# Substitutions in a nanobody designed against a Pseudomonas GTP-binding protein

The target is a GTP-binding protein from Pseudomonas, possibly a single domain of it: MFSSWTWQQTATLNIERLRGWLQVLPSDVFRVKGLVVLAQSSSAHWLQHVGSRSQFLPATDEAMVNVSRLVFIARRGFDGWDALERGLQACKITEDERT

The starting nanobody, numbered sequentially along the chain: QVQLQESGGGLVQPGGSLRLSCAASGSDTVPDEMGWYRQAPGKQRELVAAIDVFQSANYADSVKGRFTISRDNAKNTVYLQMNSLKPEDTAVYYCTAIDFDKPKAYWGQGTQVTVSS

All structures and effects described here come from computational prediction, and none has been measured.

## 1. P103V

Pro103, in the binder's CDR3, rests against Trp46 and Leu57 on the target's strands. The P103V variant is predicted to be a much worse binder than the parent sequence, which at this stage is the starting nanobody. The model cannot place it reliably on the target. Valine is also nonpolar, but it branches close to the backbone and may fit poorly where the compact ring sat.

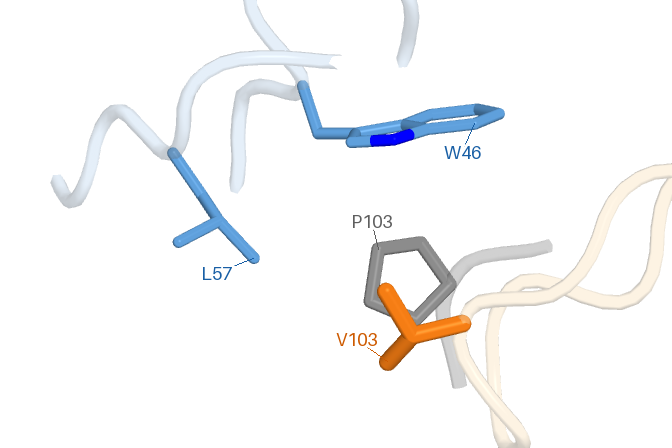
P103V laid onto the parent's pose beside target Trp46 and Leu57, with the old side chain in gray, the new one in orange and target residues in blue. The close-ups each come from a single predicted structure, whose polar contacts are dashed; only those that persist from model to model count as bonds in the text.

## 2. P103L

Leucine now replaces the same proline next to target Trp46 and Leu57. P103L is predicted to weaken binding, though less severely than valine. Its binding mode is also uncertain. Moving the branch one carbon outward may ease the fit, but a larger hydrophobic side chain appears to offer no advantage here.

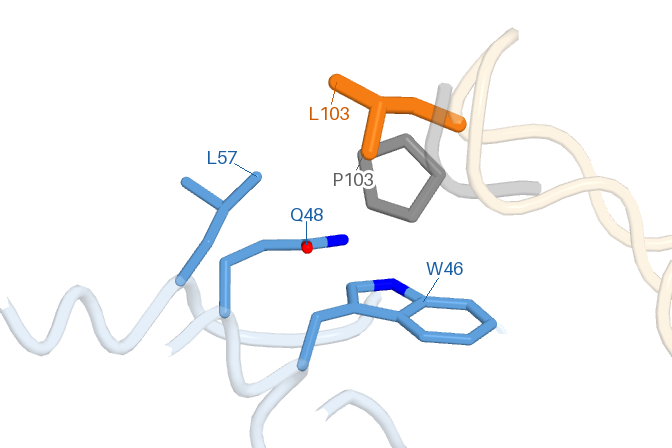
P103L laid onto the parent's pose, with target Trp46, Gln48 and Leu57.

## 3. F54L

Phe54, in the binder's CDR2, lies against target Ser4. In the model, F54L leaves the binder about as sticky toward the target as before, and it is not adopted. Leu54 only grazes Ser4, while the binder's framework residue Leu47 gains a contact with target Gln8. Either the aromatic ring contributes little against so small a polar partner, or the new contact offsets its loss.

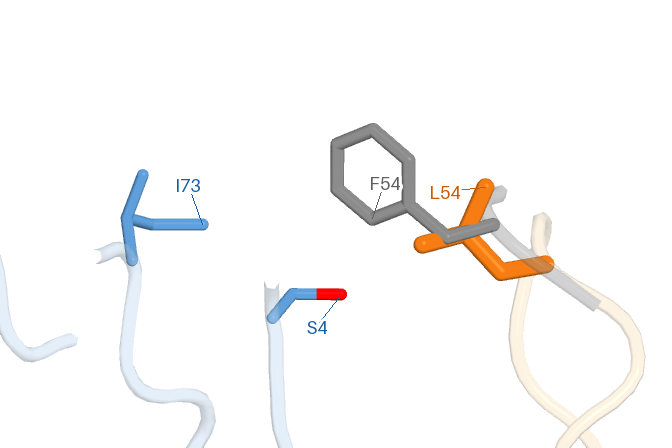
F54L with target Ser4 and Ile73.

## 4. K104L

Lys104 of the binder's CDR3 makes only glancing contact with target Trp46. Variant K104L is classed by the prediction as strongly affinity-lowering. No dependable complex emerges, and the original contact is too slight to explain the result. Exchanging a charged side chain for a hydrophobic one might disturb the conformation of the loop itself.

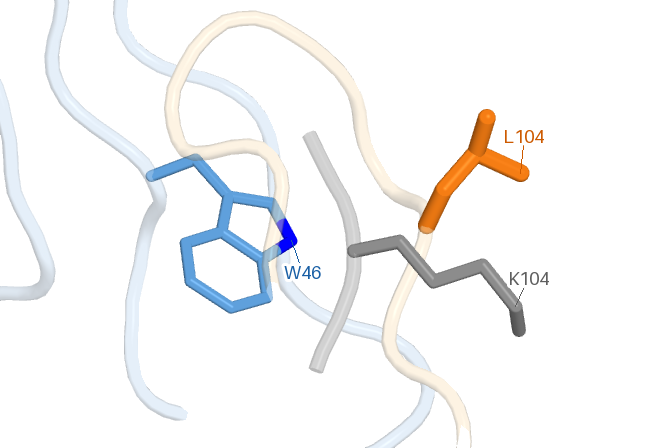
K104L with target Trp46.

## 5. P103I

This design puts isoleucine in place of binder Pro103, the neighbor of target Trp46 and Leu57. The modelled variant looks like a far worse binder than the parent sequence. Its position on the target is unresolved. Isoleucine shares valine's branch at the β-carbon, and both fare worse than leucine, which suggests that bulk near the backbone is especially hard to accommodate.

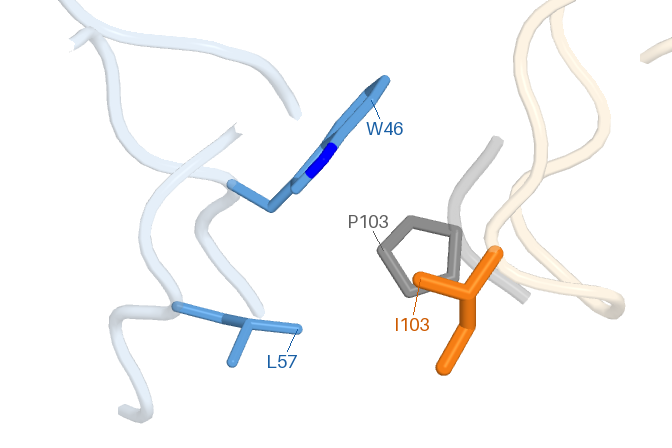
P103I laid onto the parent's pose, with target Trp46 and Leu57.

## 6. F100H

Phe100, in the binder's CDR3, nestles among target Lys33, Gly34, Trp46, Arg69 and Val71, and its backbone forms a hydrogen bond with target Gln48. F100H is expected to weaken binding greatly. The prediction settles on no clear arrangement of the two proteins. Histidine keeps a flat ring, but a smaller and more polar one, which probably suits this largely nonpolar recess poorly. Glycine has no side chain, so Gly34 may leave a hollow that phenylalanine fills.

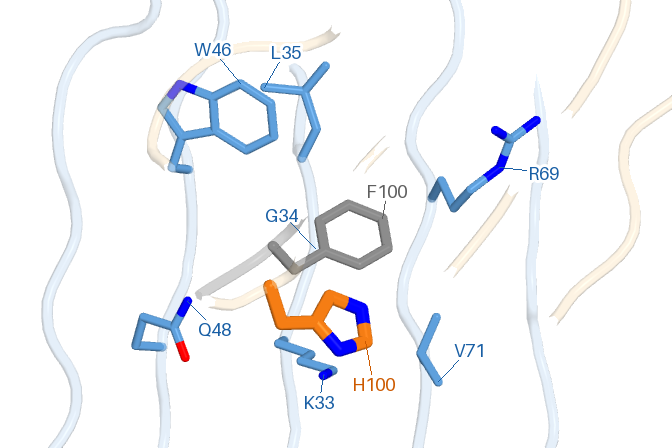
F100H laid onto the parent's pose, with target Lys33, Gly34, Leu35, Trp46, Gln48, Arg69 and Val71.

## 7. D101P

The next CDR3 residue of the binder, Asp101, forms salt bridges with target Arg31 and Lys33. D101P is predicted to make the binder far less sticky toward the target. The variant cannot be docked with confidence. Proline removes the negative charge and restricts the backbone immediately after Phe100, and either change could account for the loss.

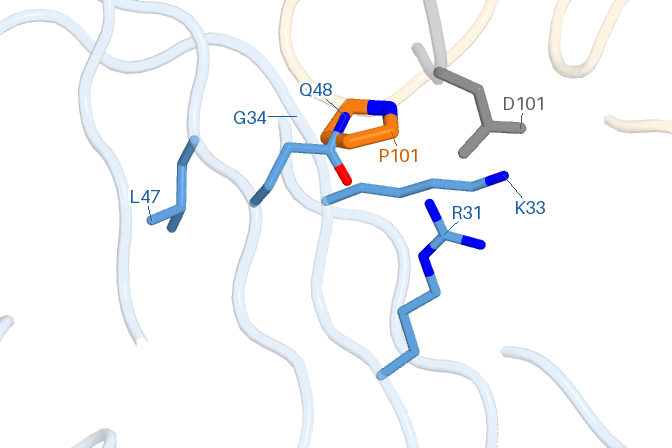
D101P laid onto the parent's pose, with target Arg31, Lys33, Gly34, Leu47 and Gln48.

## 8. D101E

Glutamate lengthens binder Asp101 by one methylene group while keeping the charge that pairs with target Arg31 and Lys33. The calculation marks D101E as affinity-lowering, although less so than D101P. It gives no trustworthy view of the new contacts. Charge alone seems insufficient, and the shorter aspartate may hold its carboxylate at a better distance from the basic pair.

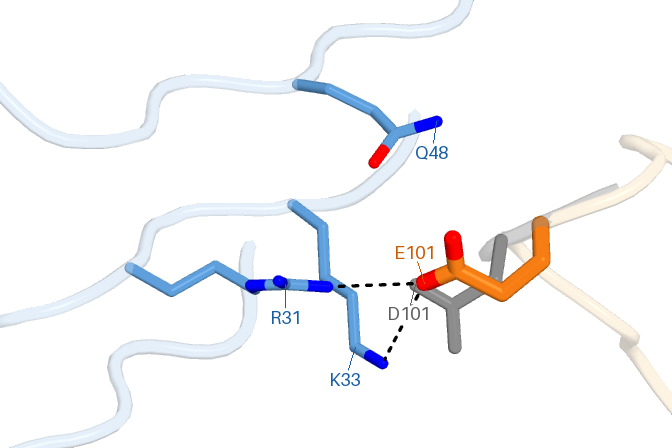
D101E with target Arg31, Lys33 and Gln48.

## 9. E33W

Glu33, in the binder's CDR1, lies along target Arg69 and forms a salt bridge with it. The E33W variant is predicted to bind much more poorly than the parent sequence. The model finds no convincing orientation for it. Tryptophan can stack against arginine in other settings, but here it removes an ion pair and probably adds more bulk than the site can hold.

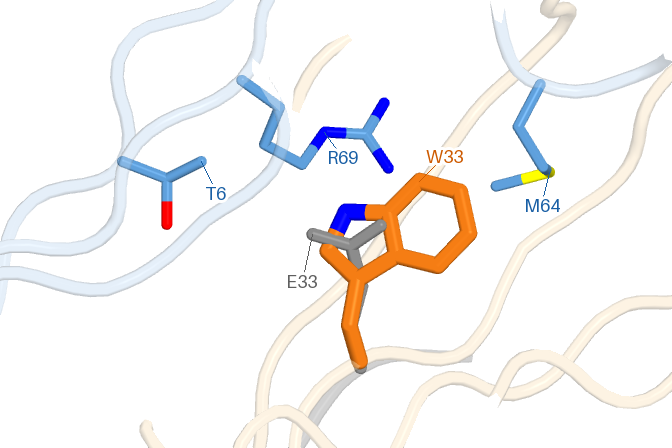
E33W laid onto the parent's pose, with target Thr6, Met64 and Arg69.

## 10. D32E

Asp32, also in the binder's CDR1, forms a salt bridge with target Lys33. D32E sharply weakens predicted binding. The geometry of the resulting complex is uncertain. Since the charge is unchanged, the likely cause is the added length, which could misplace the carboxylate or alter the shape of CDR1. As at position 101, the two acidic residues are not interchangeable.

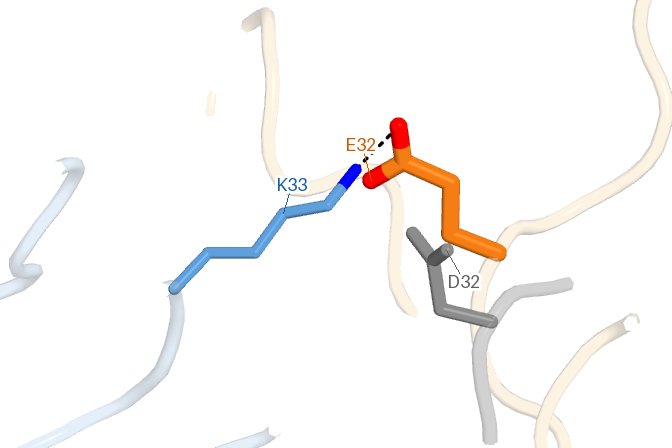
D32E with target Lys33.

## 11. E33S

A small, neutral serine replaces binder Glu33, the salt-bridge partner of target Arg69. E33S renders the binder less sticky toward the target in the prediction. No reliable binding mode is obtained. Serine is unlikely to crowd the site, so the result points to a contribution from glutamate's charge and reach. The heavier penalty for tryptophan may reflect that same loss combined with excess bulk.

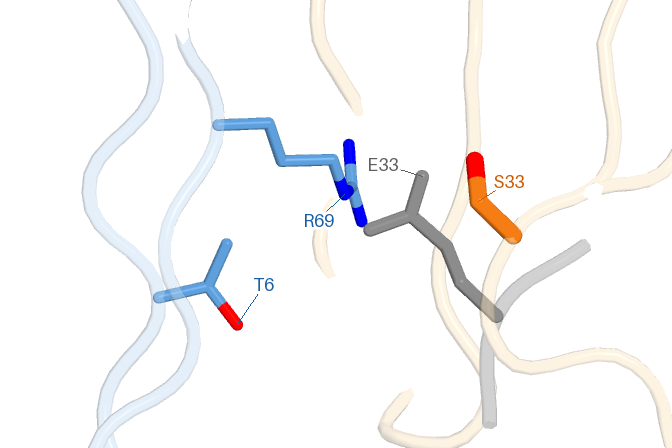
E33S with target Thr6 and Arg69.

## 12. F100I

Isoleucine replaces binder Phe100 in the recess lined by target Lys33, Gly34, Trp46, Arg69 and Val71. Variant F100I is computed to be strongly affinity-lowering. Where it would sit on the target remains unclear. Together with F100H, this suggests that neither hydrophobicity nor a ring suffices alone, and that the site favors a side chain that is large, flat and nonpolar at once.

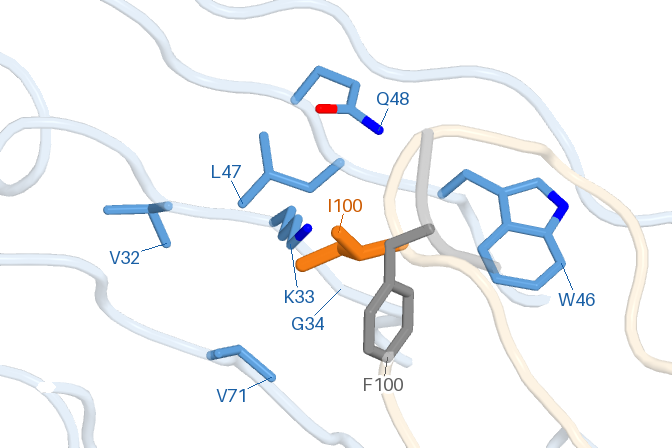
F100I laid onto the parent's pose, with target Val32, Lys33, Gly34, Trp46, Leu47, Gln48 and Val71.

## 13. D52A

Asp52, in the binder's CDR2, forms a hydrogen bond with target Thr6. The D52A variant looks like a better binder in the model, and it becomes the parent sequence. Ala52 sits against Thr6 through nonpolar contact. Removing water from a carboxylate is costly, and a hydrogen bond to a neutral threonine may not repay that cost, whereas alanine covers the same spot without a charge. Unlike the acids at positions 32, 33 and 101, Asp52 has no salt bridge with the target to lose.

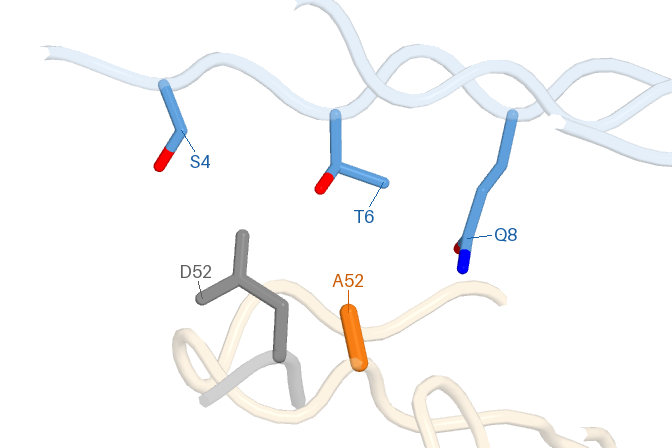
D52A with target Ser4, Thr6 and Gln8.

## 14. D32R

With Ala52 in place, this design reverses the charge of binder Asp32, which pairs with target Lys33. D32R is predicted to weaken binding severely. The model yields no credible complex. A long, positive side chain facing lysine would be repelled, and the result with glutamate suggests that extra length is already unwelcome here.

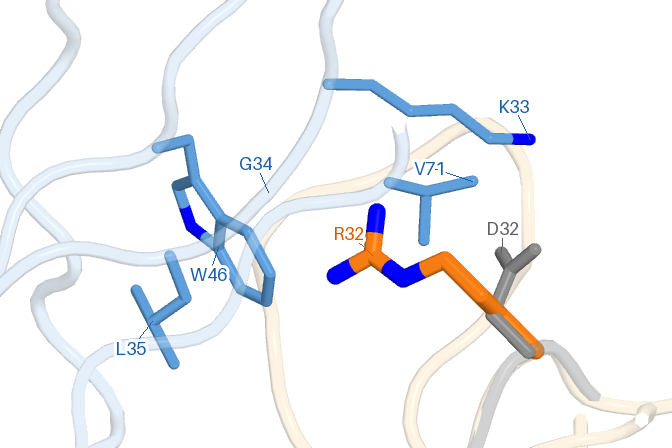
D32R laid onto the parent's pose, with target Lys33, Gly34, Leu35, Trp46 and Val71.

## 15. S56T

Ser56, in the binder's CDR2, lightly brushes target Thr6 and Gln8. S56T makes the modelled binder neither appreciably more nor less sticky, so serine is retained. Thr56 keeps no consistent contact with the target. The position appears to lie at the rim of the interface, where an added methyl group has little to gain or disturb.

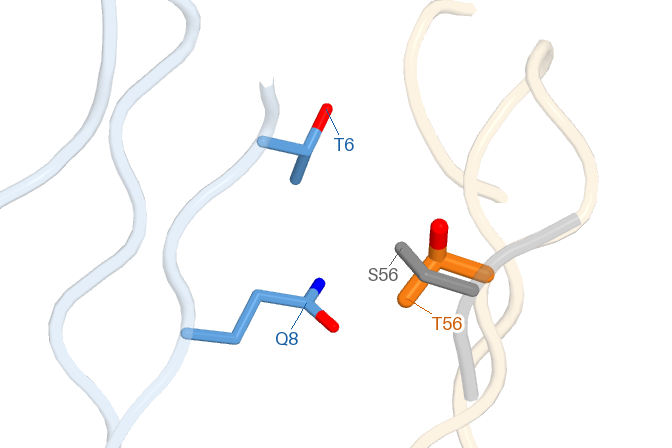
S56T with target Thr6 and Gln8.

## 16. P103E

Glutamate is introduced at binder Pro103, which contacts target Trp46 and Leu57. Variant P103E is predicted to be affinity-preserving, and the parent sequence stays as it is. Glu103 still lies against Trp46 but loses Leu57. The proline ring is therefore apparently not essential. Glutamate's flexible, unbranched stem may follow the tryptophan more easily than valine, leucine or isoleucine can, although those were tested before D52A and the comparison is imperfect.

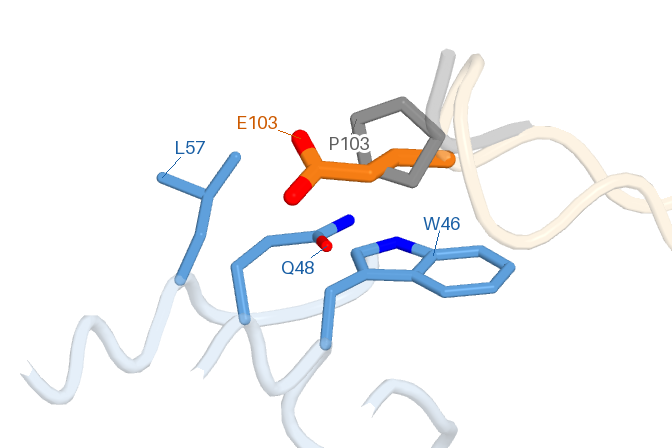
P103E with target Trp46, Gln48 and Leu57.

## 17. N58W

Asn58, in the binder's CDR2, rests against target Gln8. N58W improves predicted binding and joins D52A in the parent sequence. Trp58 keeps the contact with Gln8 and also reaches target Val67, while binder Ile98 loses a contact with target Arg69. The broad indole ring probably covers nonpolar surface that asparagine cannot reach, and this seems to outweigh the loss elsewhere.

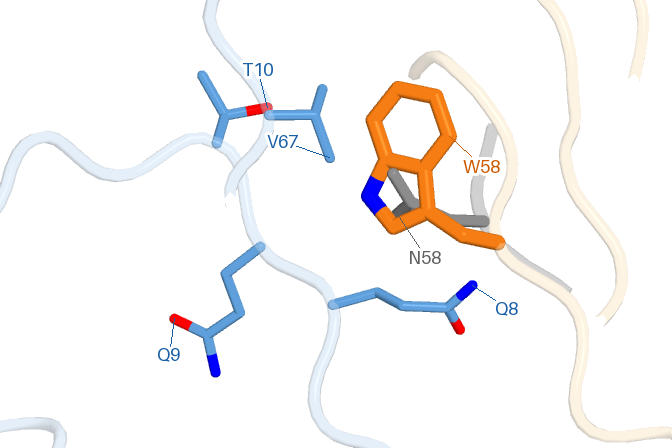
N58W with target Gln8, Gln9, Thr10 and Val67.

## 18. D32S

In the D52A/N58W background, serine replaces binder Asp32, the partner of target Lys33. D32S is expected to leave the binder much less sticky toward the target. Ser32 makes no persistent contact with it, and the salt bridge is gone. With a longer acid, a base and a small neutral residue all faring badly, the position seems to need both the charge and the short reach of aspartate.

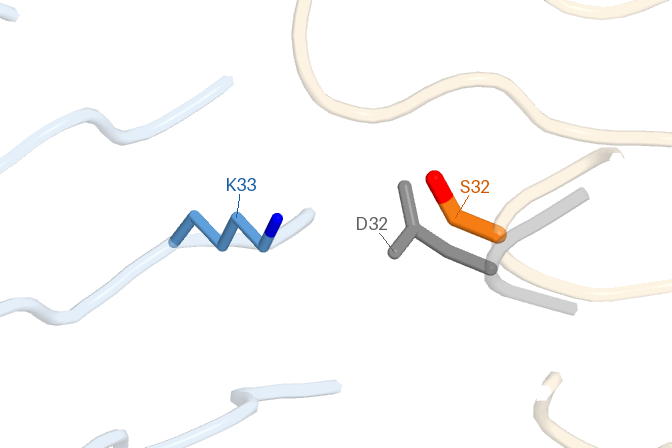
D32S with target Lys33.

## 19. F100K

In the current parent sequence, binder Phe100 contacts target Lys33, Gly34, Trp46 and Val71 and keeps its backbone hydrogen bond to Gln48. The prediction classes F100K as strongly affinity-lowering. It offers no secure placement for the variant. Lysine lacks the flat, nonpolar face that histidine and isoleucine also fail to supply, and it would bring a positive charge close to target Lys33.

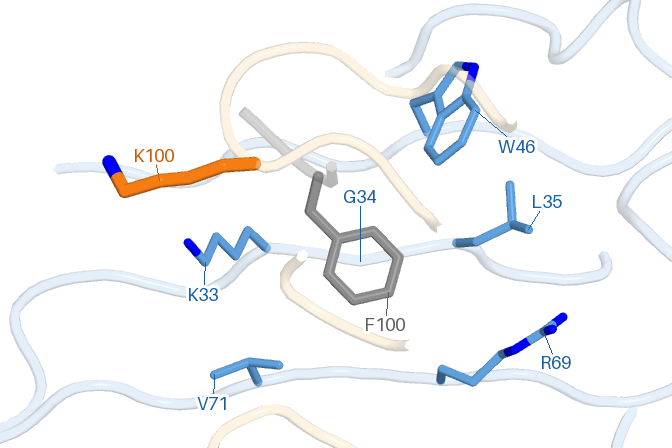
F100K laid onto the parent's pose, with target Lys33, Gly34, Leu35, Trp46, Arg69 and Val71.

## What the predictions favor at this target

The best design overall is D52A/N58W: QVQLQESGGGLVQPGGSLRLSCAASGSDTVPDEMGWYRQAPGKQRELVAAIAVFQSAWYADSVKGRFTISRDNAKNTVYLQMNSLKPEDTAVYYCTAIDFDKPKAYWGQGTQVTVSS

It is predicted to bind far better than the starting nanobody, although the modelled interface carries only moderate confidence.

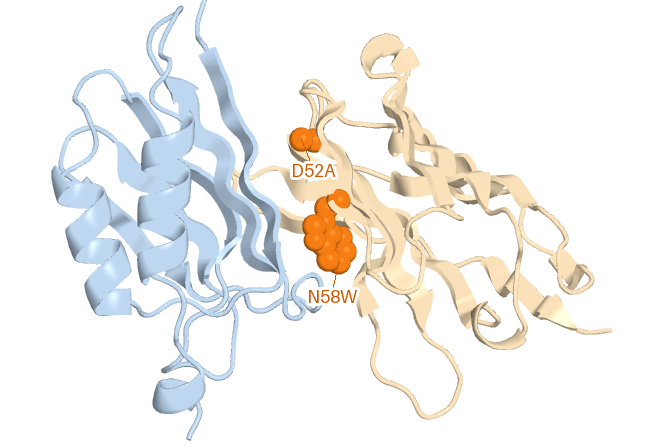
The whole D52A/N58W complex, with the target in pale blue, the binder in pale orange and the substituted side chains as orange spheres.

The predictions favor a binder that sets phenylalanine at position 100 into the recess formed by target Lys33, Gly34, Trp46 and Val71, and that answers the nearby basic residues with acids. Binder Asp32 pairs with target Lys33, Asp101 with Arg31 and Lys33, and Glu33 with Arg69. Every substitution tried at these four positions lowers predicted binding, even the conservative change from aspartate to glutamate.

Around this core, binder Ile98, Pro103 and Ala105 cover target Trp46. The framework residues Tyr37, Leu47 and Trp107, which were not varied, meet the target's stretch from Glu62 to Val67, and Tyr37 also forms a hydrogen bond with Arg69. Position 103 accepts proline or glutamate, but branched hydrophobic residues are best avoided there, as is leucine in place of Lys104.

The predicted gains lie in CDR2, which faces the target strand carrying Thr6 and Gln8. This surface favors a small, uncharged alanine at position 52 and a broad tryptophan at position 58 that spans target Gln8 and Val67, while positions 54 and 56 tolerate the modest changes tried. Overall, the models favor adding nonpolar contact along this strand while leaving the aromatic anchor and its surrounding salt bridges intact.